# Side chain by side chain: a minibinder against ferredoxin

The surface this binder covered, on a ferredoxin from Actinomycetes, was made almost entirely of loops. They offered a small nonpolar patch of proline and valine, flanked by acidic side chains, exposed backbone and a lysine.

Target sequence: MAYVVTEACIDVQDRACMEECPVDCIYPGERMMYIHPDECVDCGKCMPACPSEAIHWEHKMPPEHQDFVEANALFVREQGFSGGGEDADPADGDHPIVARRRPR

Starting binder, 93 residues: SRRRMRLEAVREMSEVVVLFEREGLPESVIRYAKEVVAALEAGEPSRISIPELKDSMRGVAAENDKNAGNPKKAAVAKRGIKVKMKILRFLQQ

Here is the predicted structure of the unmutated complex.
């Protein structure tokens, strides 16, 4: 299981979660941060660090955010993110479920 | 190449083992790191369990929370996690 960034992060991207991640597996999209599920080690440090409370453990995912599990996984893999999110340039765009959300 | 990546991982992880021993990281951490080196040296990366490698990184990170007053030991732990992440990415290809 992994931790997952969800809707409350869209157009906020505080990035406190990146500072807390011991394996540096949180990557920037245009409007939302994304956690790489293949890199996440389930330490949970990112969740309490997020001021928007956007991060949930996959096992306890609220039903209304379930689509974000796949959104995190597919986006980071399709962007080819690896090697550390802190140094990654933000992607040009987001996963479709994020991109079609109205701007704040 | 995949072979070149494996040999580089041997070099980097072997150096991490030396640093772990020098800075006095827990014996269980050192022992697991040596097992990873051995598997890579033998050309048997499938011996490295991805769940176990992730558990080891989580454990080193949790132990490193105790190292705020020892910057050399903290830096060595962080480097060990970075090298283990490179190995993880190698195994997932």
């Amino acid at each position: 299981m992994a931790y997952v960034v969800t809707e409350a992060c869209i157009d906020v991207q505080d990035r406190a979660c990146m500072e807390e991640c011991p394996v540096d597996c949180i990557y920037p999209g245009e409007r939302m941060m994304y956690i790489h599920p293949d890199e996440c080690v389930d330490c949970g440090k990112c969740m309490p660090a997020c001021p928007s409370e956007a991060i949930h453990w996959e096992h306890k995912m609220p039903p209304e955010h379930q689509d974000f599990v796949e959104a995190n996984a597919l986006f980071v893999r399709e962007q080819g993110f690896s090697g550390g999110g802190e140094d990654a340039d933000p992607a040009d765009g987001d996963h479709p479920i994020v991109a079609r959300r109205r701007p704040r | 190449s995949r072979r070149r990546m494996r040999l580089e991982a041997v070099r980097e992880m072997s150096e991490v083992v030396v640093l772990f021993e020098r800075e006095g990281l827990p014996e269980s951490v050192i022992r697991y790191a040596k097992e990873v080196v051995a598997a890579l040296e033998a050309g048997e990366p499938s011996r490295i369990s991805i769940p176990e490698l992730k558990d080891s990184m989580r454990g080193v990170a949790a132990e490193n929370d105790k190292n705020a007053g020892n910057p050399k030991k903290a830096a060595v732990a962080k480097r060990g996690i970075k090298v283990k992440m490179k190995i993880l990415r190698f195994l997932q290809q």

The binder met these loops with two helices. On helix 3, Lys54 and Arg58 hydrogen-bonded to the target's backbone between Pro37 and Val41, Met57 and Ala61 covered the target's Pro22, Val23 and Val41, and Asp65 paired with the target's Lys45. On helix 4, Ile81 and Met85 rested on the target's Val23, while Arg89 and Gln92 reached its Glu39 and Asp38.

Structures and rankings alike were computed, not measured, and reflect how favorable each variant's predicted interface looked. Every variant was built on the running best and compared with it.

## 1. M85V

M85V ranked lower than the starting design. The binder's Met85, on helix 4, had lain against the target's Val23 and Glu39, and valine still touched both. With the partners unchanged, the likely difference was fit: a short, branched side chain may fill this space less well than a long, flexible one.

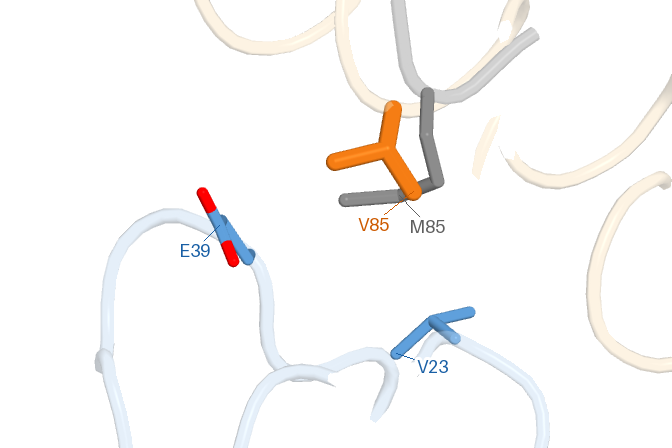
M85V beside the target's Val23 and Glu39, with the old side chain in gray, the new one in orange and target residues in blue. Only one of the repeated predictions is pictured each time, with dashes for its possible hydrogen bonds; the description keeps to bonds found in a majority of the models.

## 2. R89Y

R89Y also lowered the ranking. Arg89 on helix 4 had formed a salt bridge with the target's Glu39 and leaned on Ser82 and Gly83. Tyrosine hydrogen-bonded to Glu39 and the Gly83 backbone, but brought no charge, and the binder's Gln92 lost its bond to the target's Asp38 backbone. The neutral hydrogen bonds apparently did not make up for these losses.

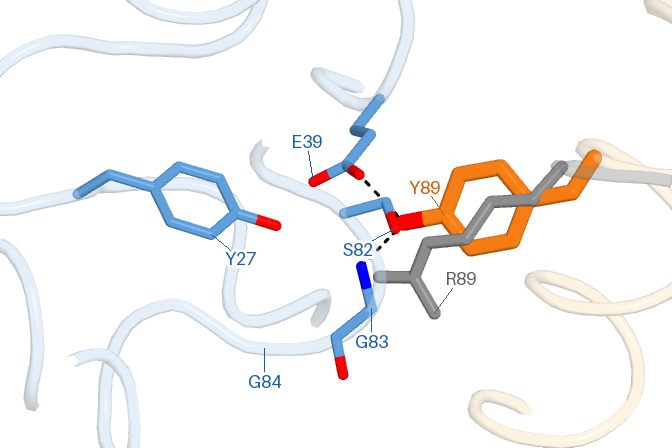
R89Y among the target's Tyr27, Glu39, Ser82, Gly83 and Gly84.

## 3. M57V/I81K

The pair M57V/I81K ranked far lower. The binder's Met57 and Ile81 had both touched the target's Val23, with Met57 also reaching Val41, but the variant could not be placed reliably on the target. Shortening one nonpolar side chain and charging another plausibly spoiled the cover over this patch, though their effects could not be separated.

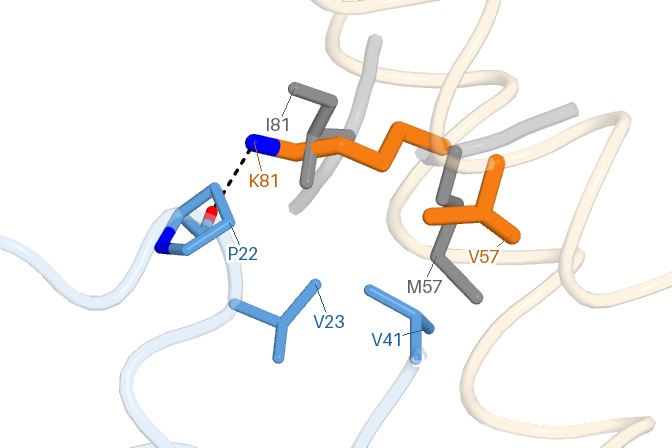
M57V/I81K with the target's Pro22, Val23 and Val41.

## 4. R58P/R89K

With R58P/R89K, the design fell far below the running best. No dependable binding arrangement emerged. The binder's Arg58 had bonded to the target's Val41 backbone, and Arg89 had paired with its Glu39. Proline cannot donate that hydrogen bond and tends to disrupt helices, while lysine keeps the charge with less reach. Either could have contributed.

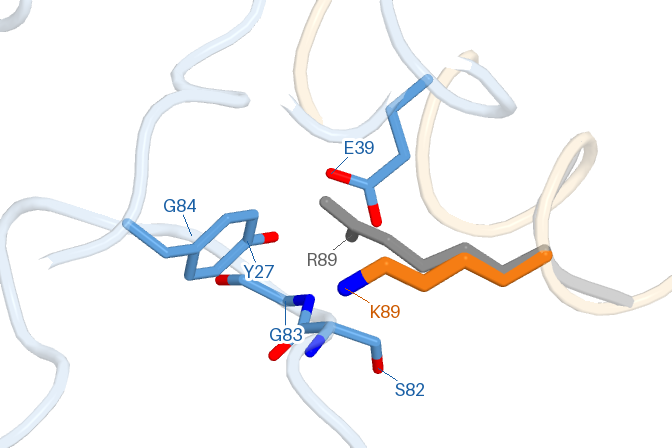
R89K, with the variant laid onto the earlier design's pose, near the target's Tyr27, Glu39 and Ser82 to Gly84.

## 5. D65K/L88F

D65K/L88F ranked lower. On helix 3, Asp65's salt bridge with the target's Lys45 gave way to one lysine lying against another. On helix 4, phenylalanine settled onto the target's Asp38 and Glu39, which Leu88 had only grazed. The binder's Ile81 also reached Pro22 on the target, while Gln92 lost its backbone bond. The charge reversal was a natural suspect, but it was not tested alone.

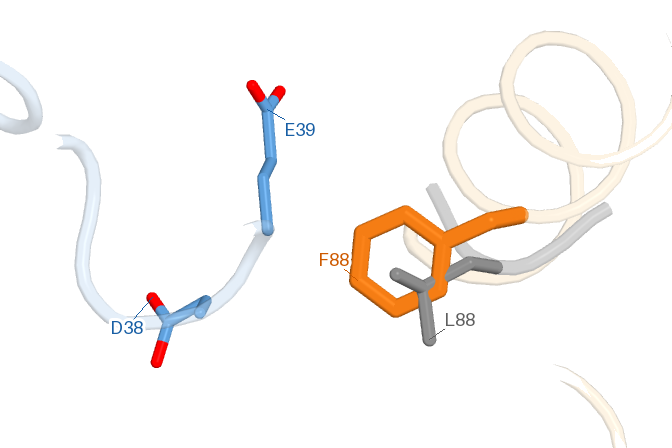
L88F next to the target's Asp38 and Glu39.

## 6. A61I

A61I ranked higher and became the running best. Ala61 on helix 3 had touched only the target's Pro22, whereas isoleucine extended to Lys45 as well. The binder's Arg58 gained contact with the target's Asp42, although Met57 slipped off Val23. The larger nonpolar side chain probably filled room that alanine left empty, since both a proline ring and a lysine's carbon stem offer hydrophobic surface.

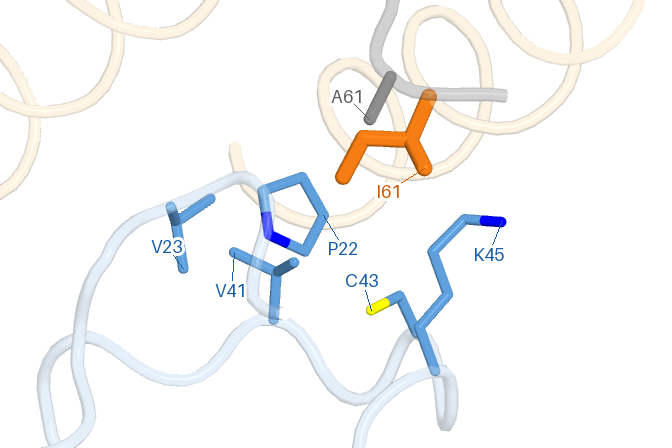
A61I with the target's Pro22, Val23, Val41, Cys43 and Lys45.

## 7. K54V/R89H

K54V/R89H ranked far below the new running best. The binder's Lys54 had bonded to the target's Cys40 backbone and rested on Val41, while Arg89 touched the target's Gly83. The variant's position was too uncertain for contacts to be read. Valine has no side-chain donor and histidine is shorter than arginine and mostly neutral, so lost reach and charge beside an acidic surface offered a plausible explanation.

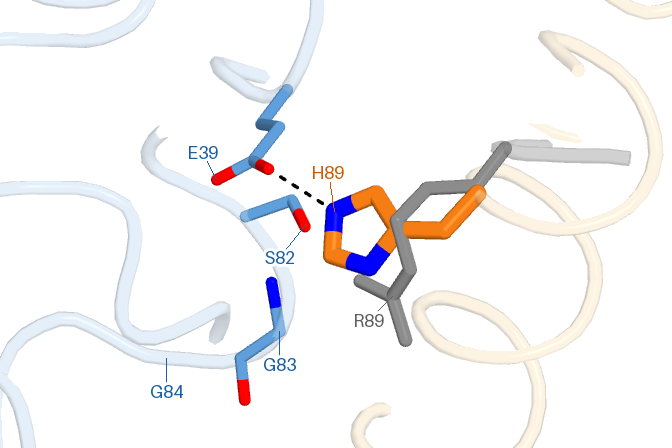
R89H near the target's Glu39, Ser82, Gly83 and Gly84.

## 8. I81M

The single mutation I81M sent the ranking far lower. In the running best, Ile81 on helix 4 only brushed the target's Pro22 and Val23. Methionine made fuller contact with Val23, while the binder's Arg58 lost touch with the target's Asp42. These small shifts did not explain so large a drop.

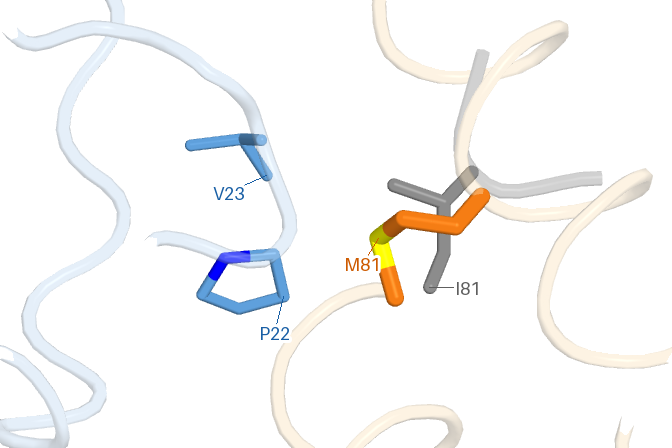
I81M beside the target's Pro22 and Val23.

## 9. R58L/L88I

R58L/L88I also ranked far lower. Leucine at binder position 58 stayed against the target's Val41 and Cys43, but gave up the Asp42 contact and the hydrogen bond to Val41's backbone. The binder's Ile88 remained marginal, skimming the target's Asp38. Losing arginine's polar tip seemed the likelier cause, although the pair left that unproven.

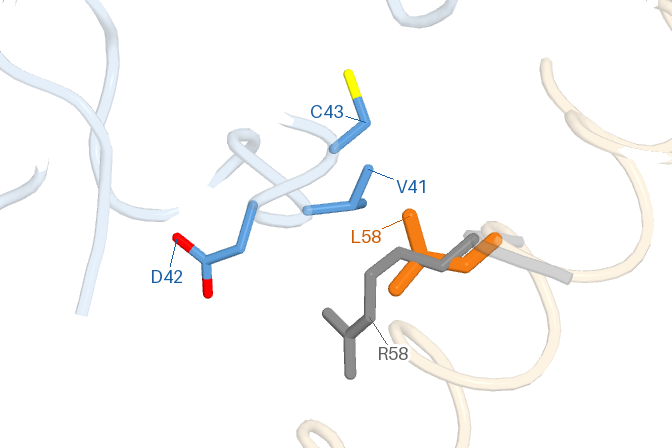
R58L with the target's Val41, Asp42 and Cys43.

## 10. K54H/R58K

Combining K54H/R58K gave a far lower ranking. On helix 3, His54 bonded to the target's backbone at Asp38 instead of Cys40, and Lys58 scarcely reached Val41 and Asp42, losing arginine's backbone bond. The binder's Ile61 left the target's Lys45, and new bonds from Arg89 to the target's Val23 and Asp24 backbone did not compensate. In this pairing, a positive charge at position 58 was not enough.

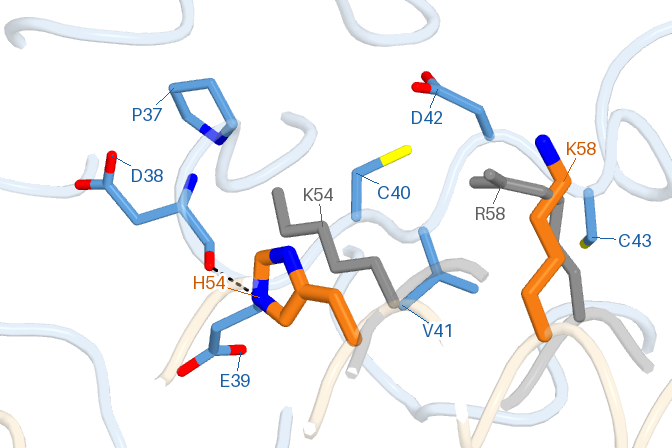
K54H/R58K along the target's loop from Pro37 to Cys43.

## 11. R58W/R89N

R58W/R89N landed far below the running best. The binder's Trp58 kept a hydrogen bond to the target's Val41 backbone, and Asn89 traded a contact with the target's Gly83 for a bond to Glu39. However, binder residues 57 and 58 no longer packed against Val41, and Ile61 lost the target's Lys45. Poorer packing along helix 3 may have outweighed the hydrogen bonds, whichever mutation caused it.

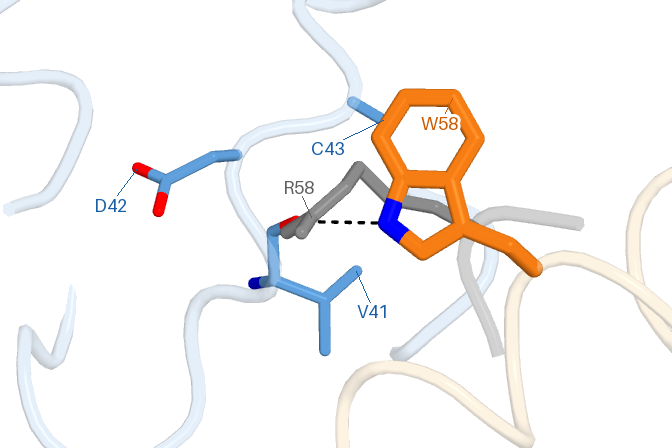
R58W beside the target's Val41, Asp42 and Cys43.

## 12. L88E

On its own, L88E ranked far lower. Like leucine, glutamate on helix 4 made only glancing contact with the target's Asp38 and Glu39, but it put a negative charge near both, so repulsion was a likely cause. The binder's Gln92 also lost its backbone bond and Arg58 its contact with the target's Asp42, while Arg89 picked up the target's Ser82.

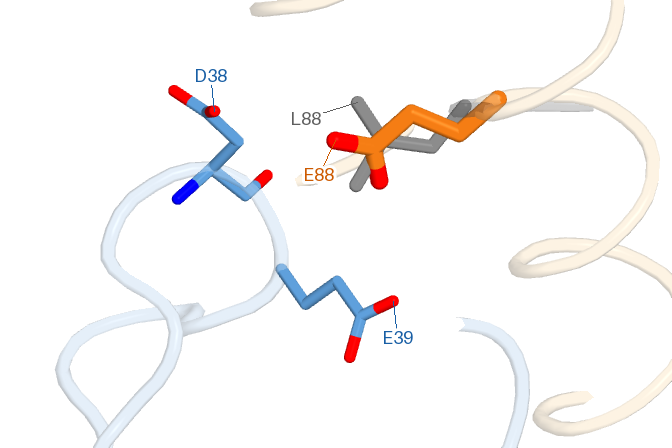
L88E next to the target's Asp38 and Glu39.

## 13. M57I

M57I ranked higher, joining A61I in the running best. Isoleucine on helix 3 sat against the target's Val41, just as methionine had. Meanwhile the binder's Arg58 and Ile61 lost their contacts with the target's Asp42 and Lys45, respectively, so the contacts alone did not account for the gain. Perhaps a stiffer side chain of similar size fitted Val41 more snugly.

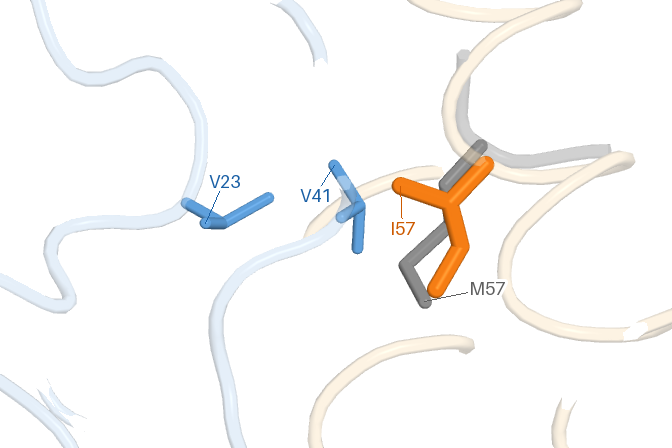
M57I with the target's Val23 and Val41.

## 14. N64R

N64R left the ranking essentially unchanged and was not kept. Asn64 on helix 3 had no lasting contact with the target, and arginine placed a positive charge near its Lys45. Elsewhere, the binder's Lys54 and Arg89 gained bonds to the target's backbone at Asp38 and Val23. The repulsion and the new bonds may have cancelled, or both may have mattered little.

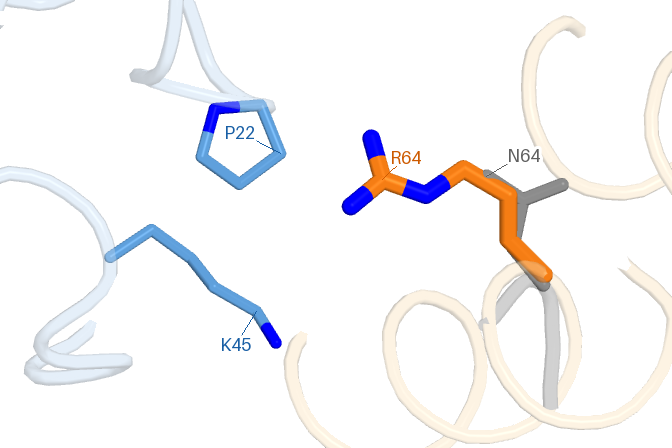
N64R near the target's Pro22 and Lys45.

## 15. M85V/R89Q

M85V/R89Q ranked far lower. The binder's Val85 still touched the target's Val23 and Glu39, while Gln89 exchanged the Glu39 salt bridge for hydrogen bonds to the target's His36 and Ser82. The binder's Lys54 gained a salt bridge to Asp42 but lost its bond to the Pro37 backbone. M85V had already hurt alone, and removing the charge at position 89 may have added to the cost.

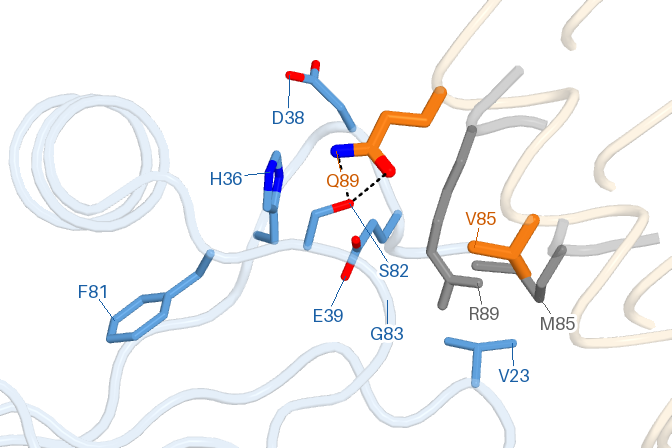
M85V/R89Q among the target's Val23, His36, Asp38, Glu39 and Phe81 to Gly83.

## 16. N64R/Q92L

N64R/Q92L moved the design higher, and both mutations were carried forward. Leu92, near the end of helix 4, lost glutamine's bond to the target's Asp38 backbone but still lay against that residue, and the binder's Leu88 closed onto Glu39. Arg64 again sat near the target's Lys45, and the backbone bonds seen with N64R alone returned, while Arg89 left the target's Gly83.

Because N64R alone had made no clear difference, the gain pointed to Q92L, possibly in concert with it. Leucine may have improved packing along this loop or steadied the helix.

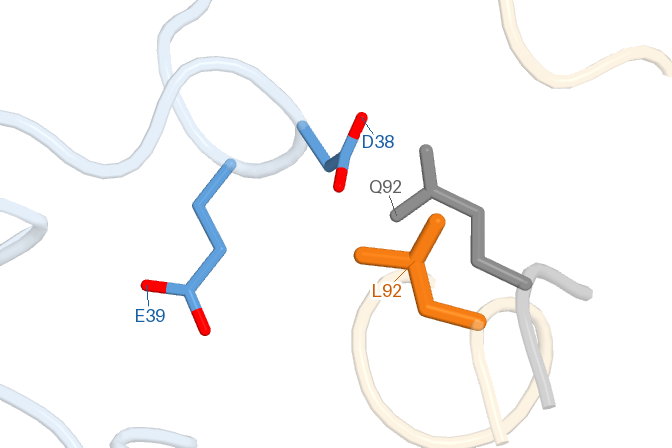
Q92L beside the target's Asp38 and Glu39.

## 17. V29E

V29E ranked about level with the running best, which stayed in place. Binder position 29 lay on helix 2, where neither valine nor glutamate made sustained contact with the target. The added negative charge was probably too distant to matter.

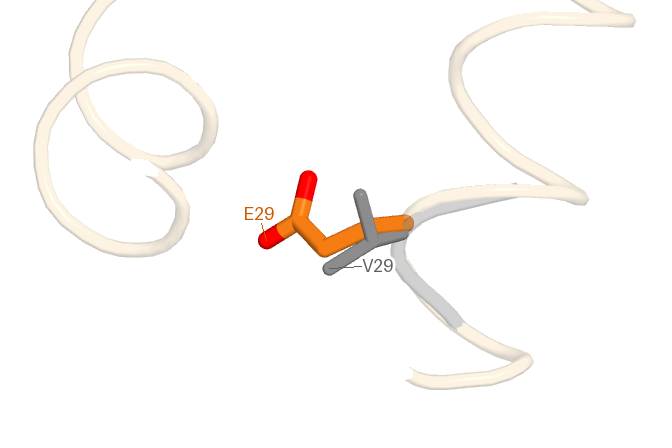
V29E, with no target residue close enough to be drawn.

## 18. I57W

I57W dropped the design far down the ranking. Ile57 on helix 3 had rested on the target's Val41, and with tryptophan the binder found no trustworthy placement. Since methionine and isoleucine both fitted here, the bulky ring system probably demanded more room than the interface offered.

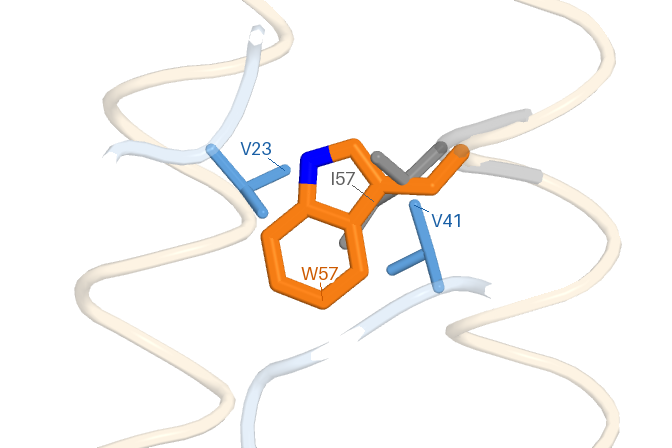
I57W with the target's Val23 and Val41.

## 19. G24K/D55E

G24K/D55E made no appreciable difference to the ranking and was not retained. Neither binder position, 24 in a loop or 55 on helix 3, engaged the target consistently before or after. Even directly beside Lys54, swapping one acid for another appeared to be tolerated.

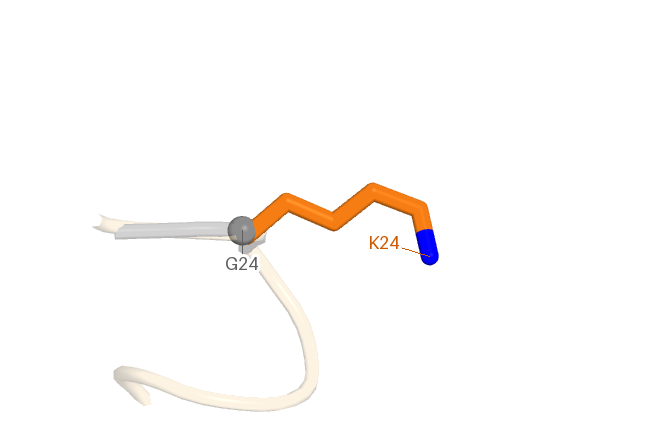
G24K, with no target residue near enough to show.

## What this surface asks of a binder

The overall best was variant 16, carrying M57I/A61I/N64R/Q92L. It ranked far higher than the starting design, and its interface was predicted with confidence.

Final sequence: SRRRMRLEAVREMSEVVVLFEREGLPESVIRYAKEVVAALEAGEPSRISIPELKDSIRGVIAERDKNAGNPKKAAVAKRGIKVKMKILRFLLQ

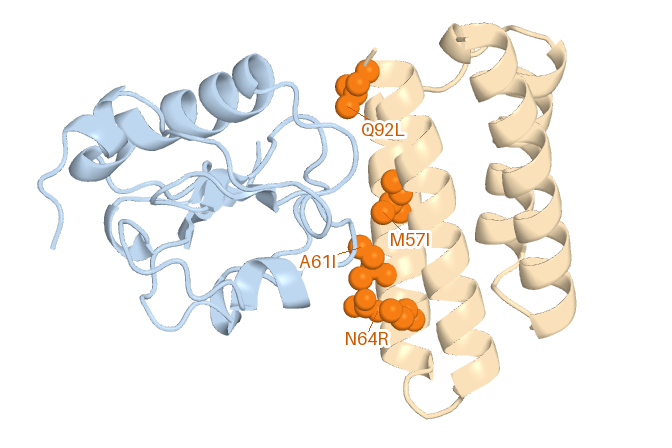
The whole final complex, with the target in pale blue, the binder in pale orange and side chains that differ from the start as orange spheres.

The predictions favored well-fitted nonpolar side chains over the target's hydrophobic patch: isoleucine at binder position 57 against Val41, isoleucine at 61 against Pro22, and methionine at 85 across Val23 and Glu39. Isoleucine was preferred at 81, for reasons the contacts left unclear. Leucines at 88 and 92 lay along the target's Glu39 and Asp38, suggesting that even acidic residues can provide useful packing surface.

Around this core, the predictions favored long, basic side chains that reached the target's loops. The binder's Lys54 bonded to the backbone of Asp38 and Cys40, Arg58 to that of Val41, and Arg89 combined backbone bonds with a salt bridge to Glu39. Every variant replacing one of them ranked lower, though only Arg89 was changed alone. The binder's Asp65 complemented the target's Lys45, while Arg64 showed no benefit by itself.

The changes to avoid for predicted binding were a bulky aromatic at binder position 57, methionine at 81, a shortened side chain at 85, an acid at 88 and loss of the arginine at 89. Paired mutations also cast doubt on lysine at 65 or 81. Positions 24, 29 and 55, which stayed clear of the target, tolerated the substitutions tried.